# Substitutions in a minibinder against serine acetyltransferase

Target, serine acetyltransferase from Coriobacteriia (possibly a single domain): MRERYGLEIPCGAKIGPGFYLGHAFNITVNDAAVIGANCNLHKGVTIGQENRGGRKGVPVLGDCVWVGVNATIVGGITVGDDVLIAPGAYVNCNVPSHSIVLGNPCRIISRVNATDGYINRKVQLV

Starting binder, 74 residues: SIKFKELSPSLQKKFYEIYDRAAEELKKRGEEADFEIDENIEVLELFEKLVQIAASPEVLDMIMALYSLYQREQ

Here is the predicted structure of the unmutated complex.
């Protein structure tokens, strides 16, 4: 028997419709985070603040961002739309739309329809 | 960072299988892979290069599955 957890979202976080959690275990989302529509977060994911430097701030994620197990997204960066963030990736820089991101330090690969097959339950955007 | 030669034989075999499949698909499209697996290549670079030559969703899925397996072994 498998249970599906809803997201426990900090009061300040702004999250678009169609948000999905595979397993809501050990997921940390900063209360200033902005997350677009149809994003999926998996267990162990951190969306966190950077307190100093040129990347000071909290991430802004676009639509259709799939974030794999134990990935980290930190700082005042923008992640675009249709981005597949592989498990364990460490993301501390801007990520263009239509990308696959993997590794630590992360590597960004351009890919149209990067999240096809990974984000299956989408709500229509109006 | 970890190099290809430092991977288990099982992982190395999976990399070669995926590379061969990706290269075969490129060849059918009149293209060729722009690299060969060198034993001293860094594993993250190898994943990046494999994703870049993945012409089909099937090959990309194989790469991502291998990446997940690699992550568990770290």
């Amino acid at each position: 028997m498998r249970e599906r957890y809803g997201l426990e979202i900090p009061c300040g976080a702004k999250i678009g419709p169609g948000f999905y959690l595979g397993h809501a275990f050990n997921i940390t989302v900063n209360d200033a985070a902005v997350i677009g529509a149809n994003c999926n977060l998996h267990k162990g994911v951190t969306i966190g603040q950077e307190n100093r430097g040129g990347r000071k701030g909290v991430p802004v994620l676009g639509d259709c961002v799939w974030v794999g197990v134990n990935a980290t997204i930190v700082g005042g960066i923008t992640v675009g739309d249709d981005v597949l963030i592989a498990p364990g990736a460490y993301v501390n820089c801007n990520v263009p739309s239509h990308s696959i991101v993997l590794g630590n330090p992360c590597r960004i690969i351009s890919r149209v329809n990067a999240t096809d097959g990974y984000i299956n339950r989408k709500v229509q955007l109006v | 960072s970890i190099k290809f030669k430092e991977l288990s034989p099982s992982l190395q075999k999976k990399f070669y299988e995926i590379y061969d499949r990706a290269a075969e698909e490129l060849k059918k499209r009149g293209e060729e892979a722009d690299f060969e697996i060198d034993e001293n290549i860094e594993v993250l670079e190898l994943f990046e290069k494999l994703v870049q030559i993945a012409a089909s969703p099937e090959v990309l899925d194989m790469i991502m599955a291998l990446y997940s397996l690699y992550q568990r072994e770290q």

The site comprised target strands bearing Leu84, Ile100, Leu102, Arg107, Ile109 and Ser110, and loops that included Ala86, Pro87, Gly103 to Pro105, Arg111 and Tyr118. It offered nonpolar side chains, positive charges and backbone groups available for hydrogen bonding. The starting binder engaged it mainly through helix 2 (Leu44, Phe47, Glu48, Val51) and helix 3 (Leu60, Met64, Tyr67, Gln71). All structures and binding effects described here, however plausible, were computed rather than measured.

1. The sequence containing A54W/S68Q was predicted to bind more tightly than the starting design. In a binder loop, Trp54 lay against target Arg111, replacing a hydrogen bond from the Ala54 backbone. On helix 3, Ser68 had only grazed target Pro87, whereas the longer glutamine hydrogen-bonded to its backbone. The pose shifted: binder Gln52 and Pro57 engaged target Ser110 and Tyr118, respectively, while binder Phe47 and Tyr67 lost contacts. Neither substitution could be credited alone, and both were carried forward.

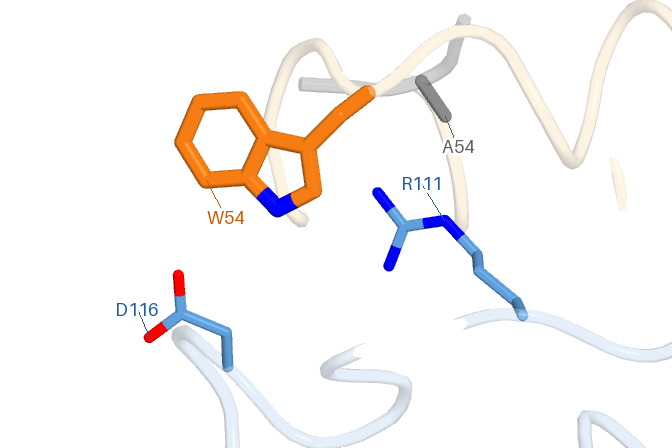
A54W beside target Arg111 and Asp116, with the old binder overlaid on the new pose (old side chain gray, new orange, target residues blue). Each close-up shows one of several predicted models, with close polar atoms joined by dashes; the text follows the consensus of the predictions, so the two can differ.

2. With L44Q/V51L, predicted binding suffered greatly relative to the best design so far. On binder helix 2, Leu44 had rested on target Arg107, and Val51 on target Ile109 and Arg111. The variant could not be placed reliably. Leucine preserved the nonpolar character of position 51, so its larger size may have mattered, although the polar Gln44 could also have been responsible.

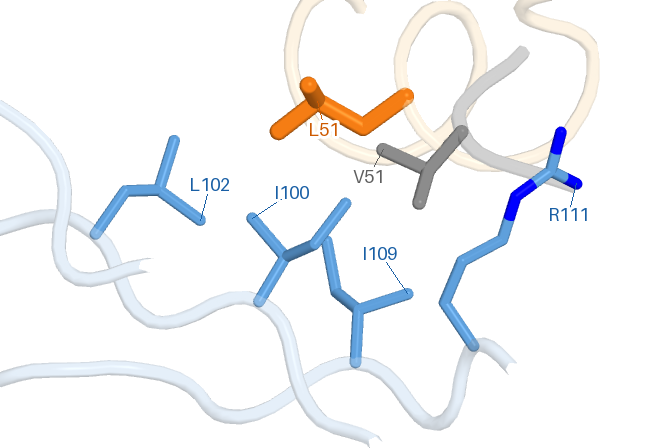
V51L with target Ile100, Leu102, Ile109 and Arg111.

3. The modelled effect of Q52Y/D61F on binding was strongly negative. Binder Gln52 had hydrogen-bonded to the backbone of target Ser110, and binder Asp61, on helix 3, to target Tyr118. No dependable pose emerged. Exchanging these polar side chains for bulky rings probably sacrificed both bonds.

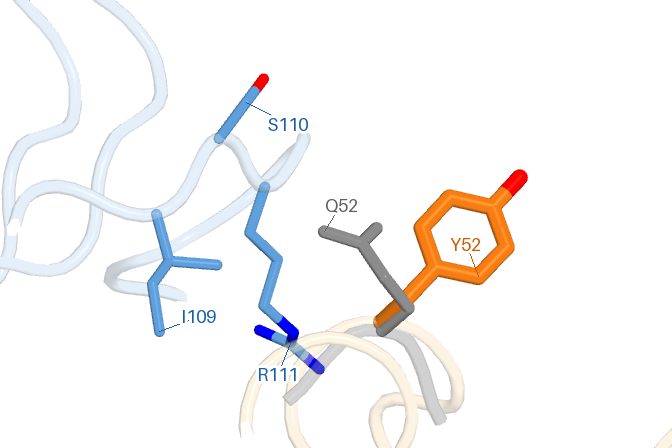
Q52Y, overlaid on the earlier pose, near target Ile109, Ser110 and Arg111.

4. Carrying V51R/Q52K, the binder was predicted to be severely impaired relative to the best design so far. Its position on the target became uncertain. Two positive side chains replaced the helix 2 residues that had met target Ile109, Ser110 and Arg111, so repulsion from that arginine and loss of nonpolar contact were plausible causes.

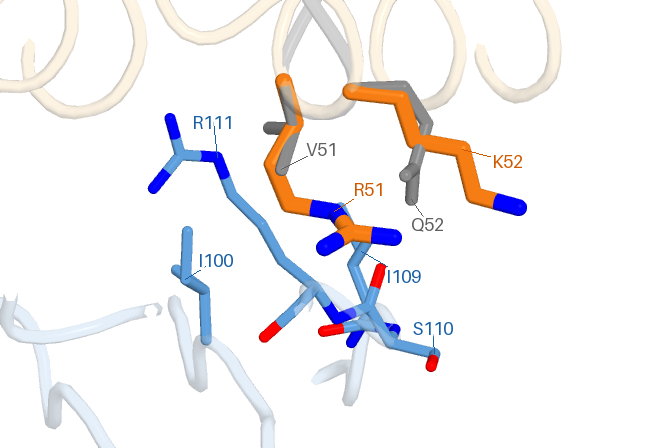
V51R/Q52K, overlaid on the earlier pose, near target Ile100, Ile109, Ser110 and Arg111.

5. The computed effect of E48N/Y67F on binding was highly detrimental. Binder Glu48 had formed a salt bridge with target Arg107, and binder Tyr67 had lain against target Leu102, Gly103 and Arg107. Asparagine removed the charge and phenylalanine the hydroxyl group. The variant lacked a reliable pose, and the two losses could not be separated.

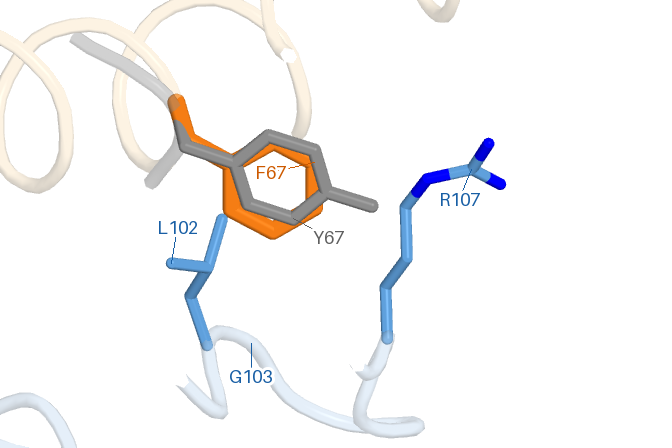
Y67F, overlaid on the earlier pose, near target Leu102, Gly103 and Arg107.

6. The sequence containing V51W was expected to bind far more loosely. This single substitution left the binder without a well-defined placement. The compact valine had fitted against target Ile109 and Arg111, where an indole ring was probably too large. Limited space would also be consistent with the earlier leucine and arginine variants.

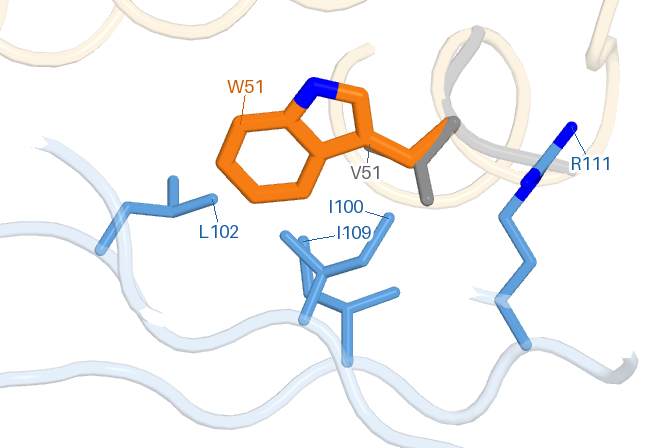
V51W, overlaid on the earlier pose, near target Ile100, Leu102, Ile109 and Arg111.

7. With E6D/W54A, predicted binding suffered heavily. Binder loop position 6 made no lasting target contact with either side chain. Ala54 regained its backbone hydrogen bond to target Arg111 in place of the tryptophan contact, and binder Glu42 gained a salt bridge with target Arg107. However, binder Gln52 and Pro57 disengaged from target Ser110 and Tyr118, which may have outweighed the gains.

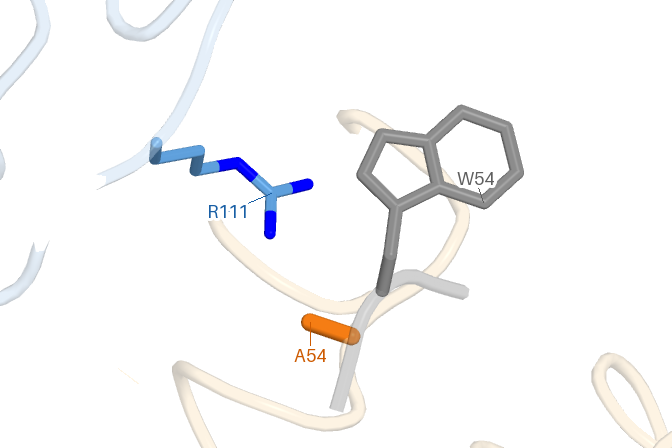
W54A beside target Arg111, with the old binder overlaid on the new pose.

8. The predicted effect of E48M/Q52S on binding was sharply negative. No trustworthy arrangement of the complex was obtained. Methionine could not reproduce the salt bridge from binder Glu48 to target Arg107, and serine was probably too short to reach the backbone of target Ser110 as glutamine had.

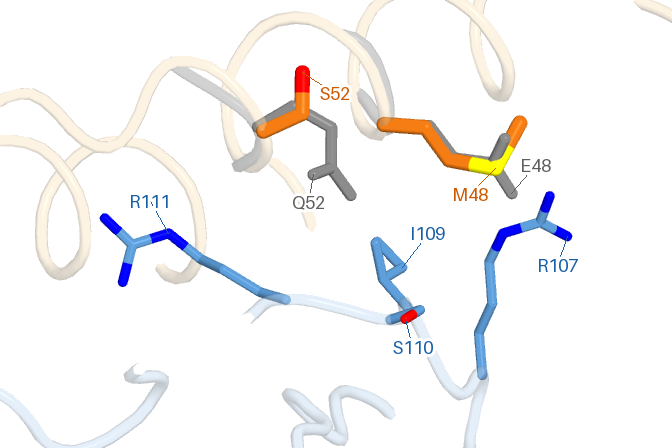
E48M/Q52S, overlaid on the earlier pose, near target Arg107, Ile109, Ser110 and Arg111.

9. Carrying E48W/Q52Y, the binder was greatly impaired in modelled binding and again could not be positioned with confidence. Large aromatic side chains thus served no better than methionine and serine. This suggested that added surface on helix 2 was a poor replacement for the polar links to target Arg107 and Ser110.

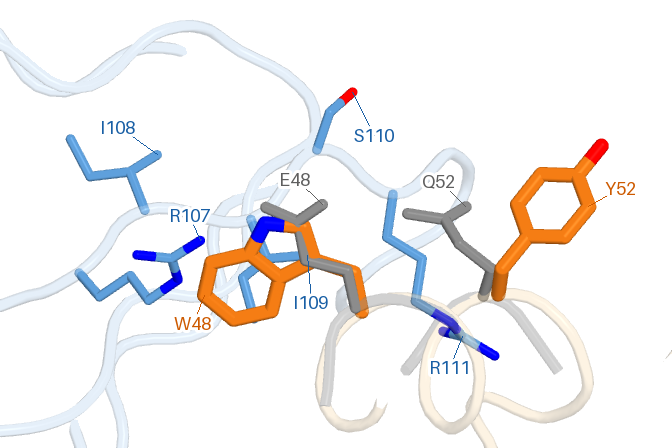
E48W/Q52Y, overlaid on the earlier pose, along target Arg107 to Arg111.

10. The effect of Q71W on predicted binding was very detrimental. Near the end of helix 3, binder Gln71 had touched target Gly103 and hydrogen-bonded to the backbone of Asn104 and Pro105. The variant's pose was unresolved. This target loop appeared to suit a slender, flexible amide better than a rigid ring system.

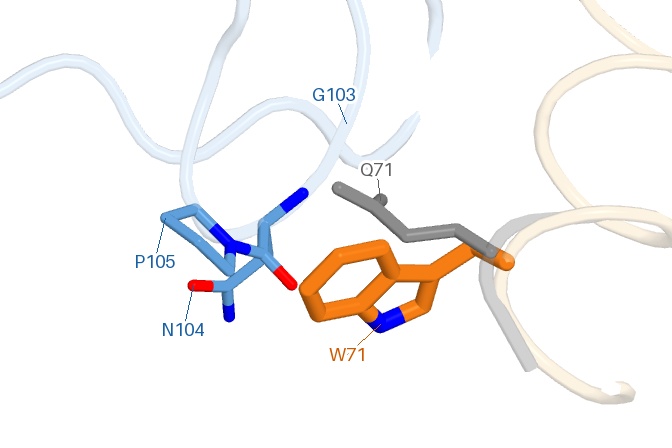
Q71W, overlaid on the earlier pose, near target Gly103, Asn104 and Pro105.

11. The sequence containing Q52L/Y67F was predicted to bind much more loosely, and its placement was unreliable. The leucine side chain could not hydrogen-bond to target Ser110, while phenylalanine retained the ring that had met target Leu102, Gly103 and Arg107. The lost bond was a plausible cause, but a role for the tyrosine hydroxyl could not be excluded.

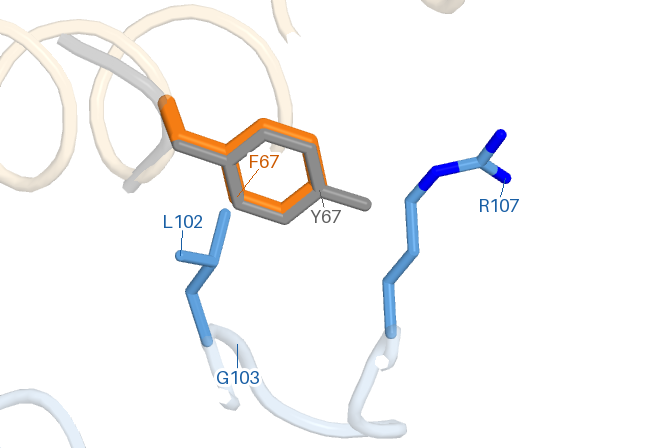
Y67F, superimposed on the earlier pose, with target Leu102, Gly103 and Arg107.

12. With L60M, predicted binding improved. On binder helix 3, Leu60 had contacted target Leu84, Ile100 and Tyr118. Methionine kept the contacts with Ile100 and Tyr118, and binder Met64 additionally reached target Leu102. The flexible, unbranched side chain may have let the helix settle more closely on this nonpolar patch. L60M was carried forward with A54W/S68Q.

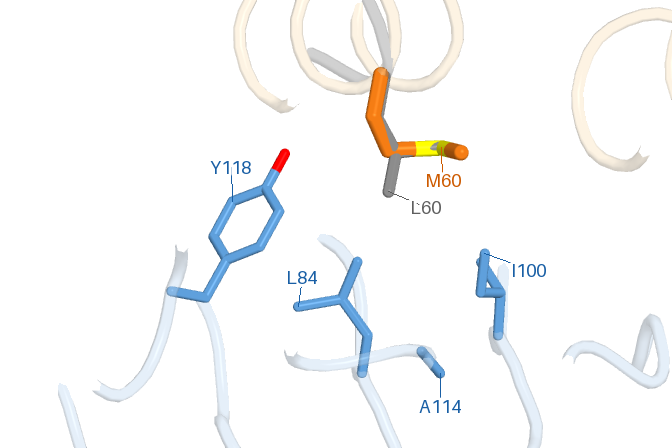
L60M with target Leu84, Ile100, Ala114 and Tyr118.

13. The computed effect of M64F on binding was negative. Binder Met64 had spanned target Leu84, Ala86, Pro87, Leu102 and Tyr118. Phenylalanine exchanged Tyr118 for target Ile100, and binder Asp61 also ceased to rest against Tyr118. Although binder Val51, Gln52 and Trp54 gained contacts, the rigid ring may have fitted this version of the interface less well.

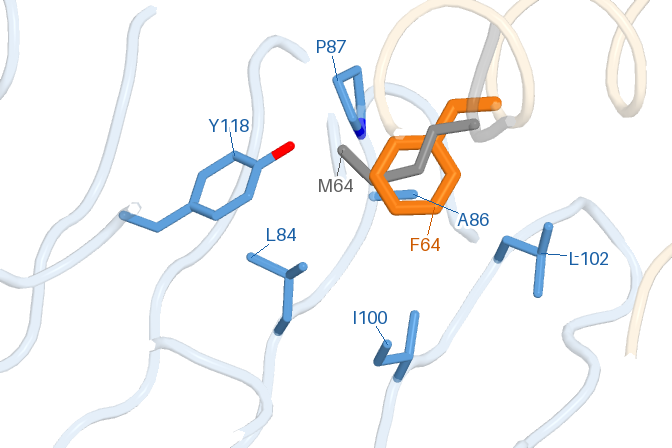
M64F with target Leu84, Ala86, Pro87, Ile100, Leu102 and Tyr118.

14. Carrying L44E/W54A, the binder was greatly improved in predicted binding over the best design so far. On helix 2, Glu44 kept leucine's contact with target Arg107 and added a salt bridge, while binder Glu48 gained close contact with the same arginine. Ala54 gave up the tryptophan contact with target Arg111, but its backbone and that of binder Val51 gained hydrogen bonds to that residue. Since W54A had accompanied a large loss in round 7, the new charge pair was the likelier cause, although it was not isolated and the background now included Met60. Both substitutions were carried forward.

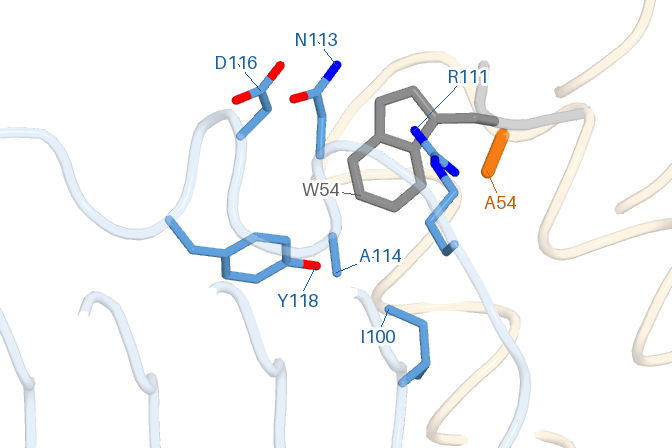
W54A with target Ile100, Arg111, Asp116 and Tyr118.

15. The effect of M64F on predicted binding was neutral in this background. Phenylalanine again exchanged target Tyr118 for Ile100. The backbone of binder Glu44 gained a hydrogen bond to target Arg107, binder Tyr67 lost contact with that arginine, and binder Val51 traded nonpolar contact with target Arg111 for Ile100. These changes may have balanced out, and Met64 was retained.

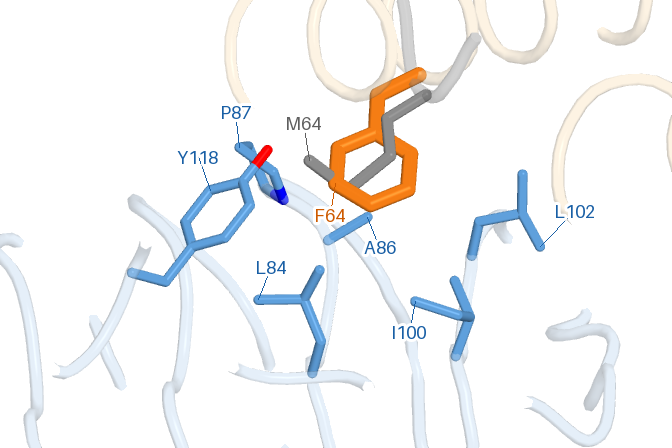
M64F among target Leu84, Ala86, Pro87, Ile100, Leu102 and Tyr118.

16. The sequence containing S10F/A33P was expected to bind about as tightly as the best design so far. Binder positions 10, in helix 1, and 33, in a loop, made no persistent target contact before or after, which probably explained their tolerance of a large ring and a proline. Neither substitution was kept.

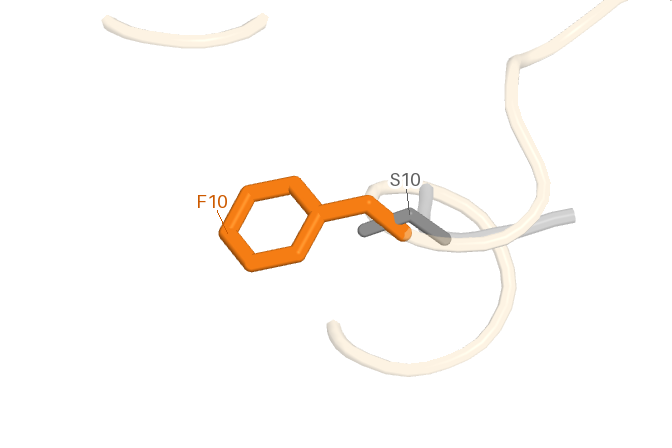
S10F, with no target residue close enough to be drawn.

17. With D34P/I41M, modelled binding was essentially unaffected. Neither binder loop position engaged the target consistently in either sequence, so removing a charge and exchanging a nonpolar side chain apparently mattered little to the interface. The pair was not carried forward.

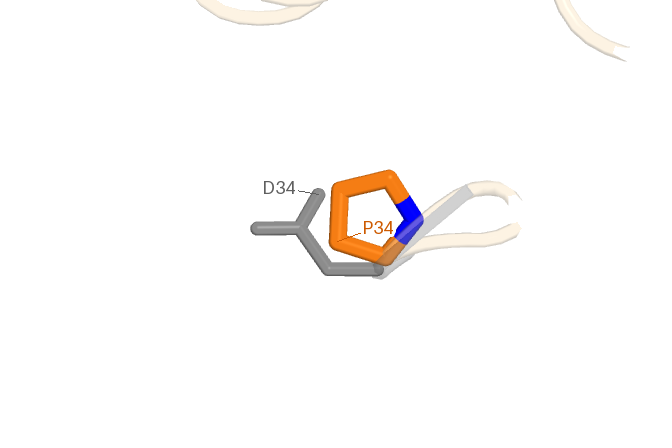
D34P, with no target residue near enough to appear.

18. The predicted effect of Y67T on binding was strongly negative. On binder helix 3, tyrosine had covered target Leu102, Gly103 and Arg107, whereas threonine reached only Leu102. Binder Glu48 also lost its salt bridge to Arg107, and new contacts by binder Val51 and Gln68 did not compensate. The ring may have both covered the surface and helped position the target arginine.

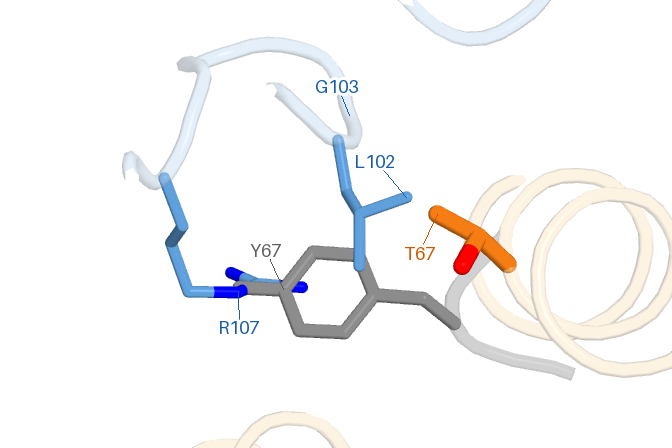
Y67T with target Leu102, Gly103 and Arg107.

19. Carrying V51R/Q71T, the binder was severely impaired in computed binding, and no credible pose was found. Arginine put a long, charged side chain where valine had met target Ile109 and Arg111. Threonine was probably too short to reproduce the bonds from binder Gln71 to target Asn104 and Pro105. Either change could have accounted for the loss.

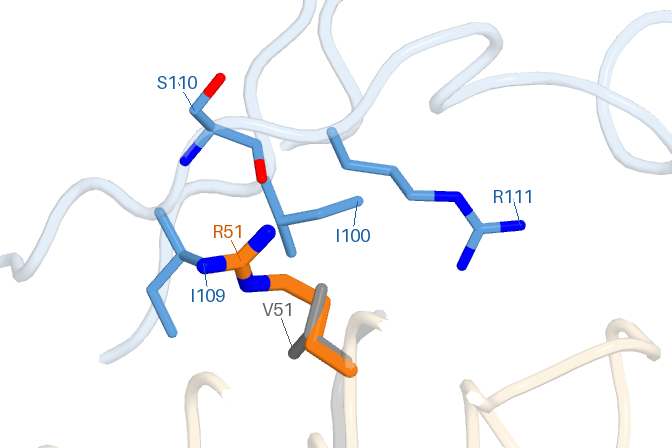
V51R, overlaid on the earlier pose, near target Ile100, Ile109, Ser110 and Arg111.

The best design overall came from round 14 and was predicted to bind far better than the start. It carried L44E/L60M/S68Q, position 54 having returned to alanine.

Final binder: SIKFKELSPSLQKKFYEIYDRAAEELKKRGEEADFEIDENIEVEELFEKLVQIAASPEVMDMIMALYQLYQREQ

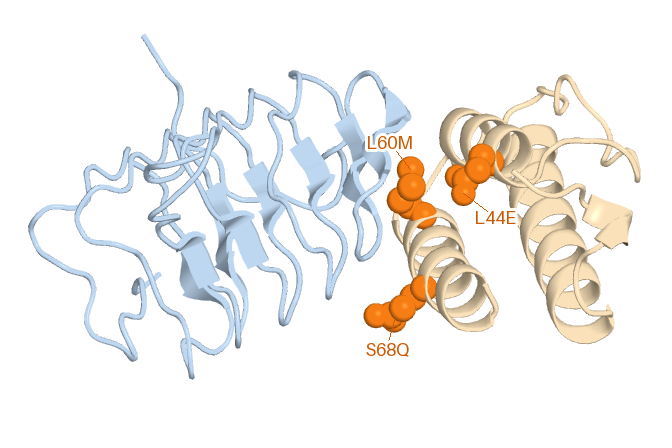
The final complex, with the target pale blue, the binder pale orange and side chains that differ from the start as orange spheres.

Overall, the predictions favored acidic side chains at binder positions 44 and 48, paired with target Arg107, and a tyrosine at 67 lying against the same arginine. The target's nonpolar patch was best served by a compact valine at binder position 51 and flexible methionines at 60 and 64, with phenylalanine at 64 neutral at best. Hydrogen bonds completed the favored interface: binder Gln52 and Gln71 reached the target backbone, binder Asp61 and the Pro57 backbone engaged target Tyr118, and the backbones of binder Val51 and Ala54 met target Arg111. Binder Gln68 was not among the final contacts, and its contribution remained uncertain.

The predictions disfavored tryptophan at binder positions 51 and 71 and threonine at 67. On the less direct evidence of paired substitutions, they also disfavored placing positive charge near target Arg111 and replacing binder Glu48, Gln52 or Asp61.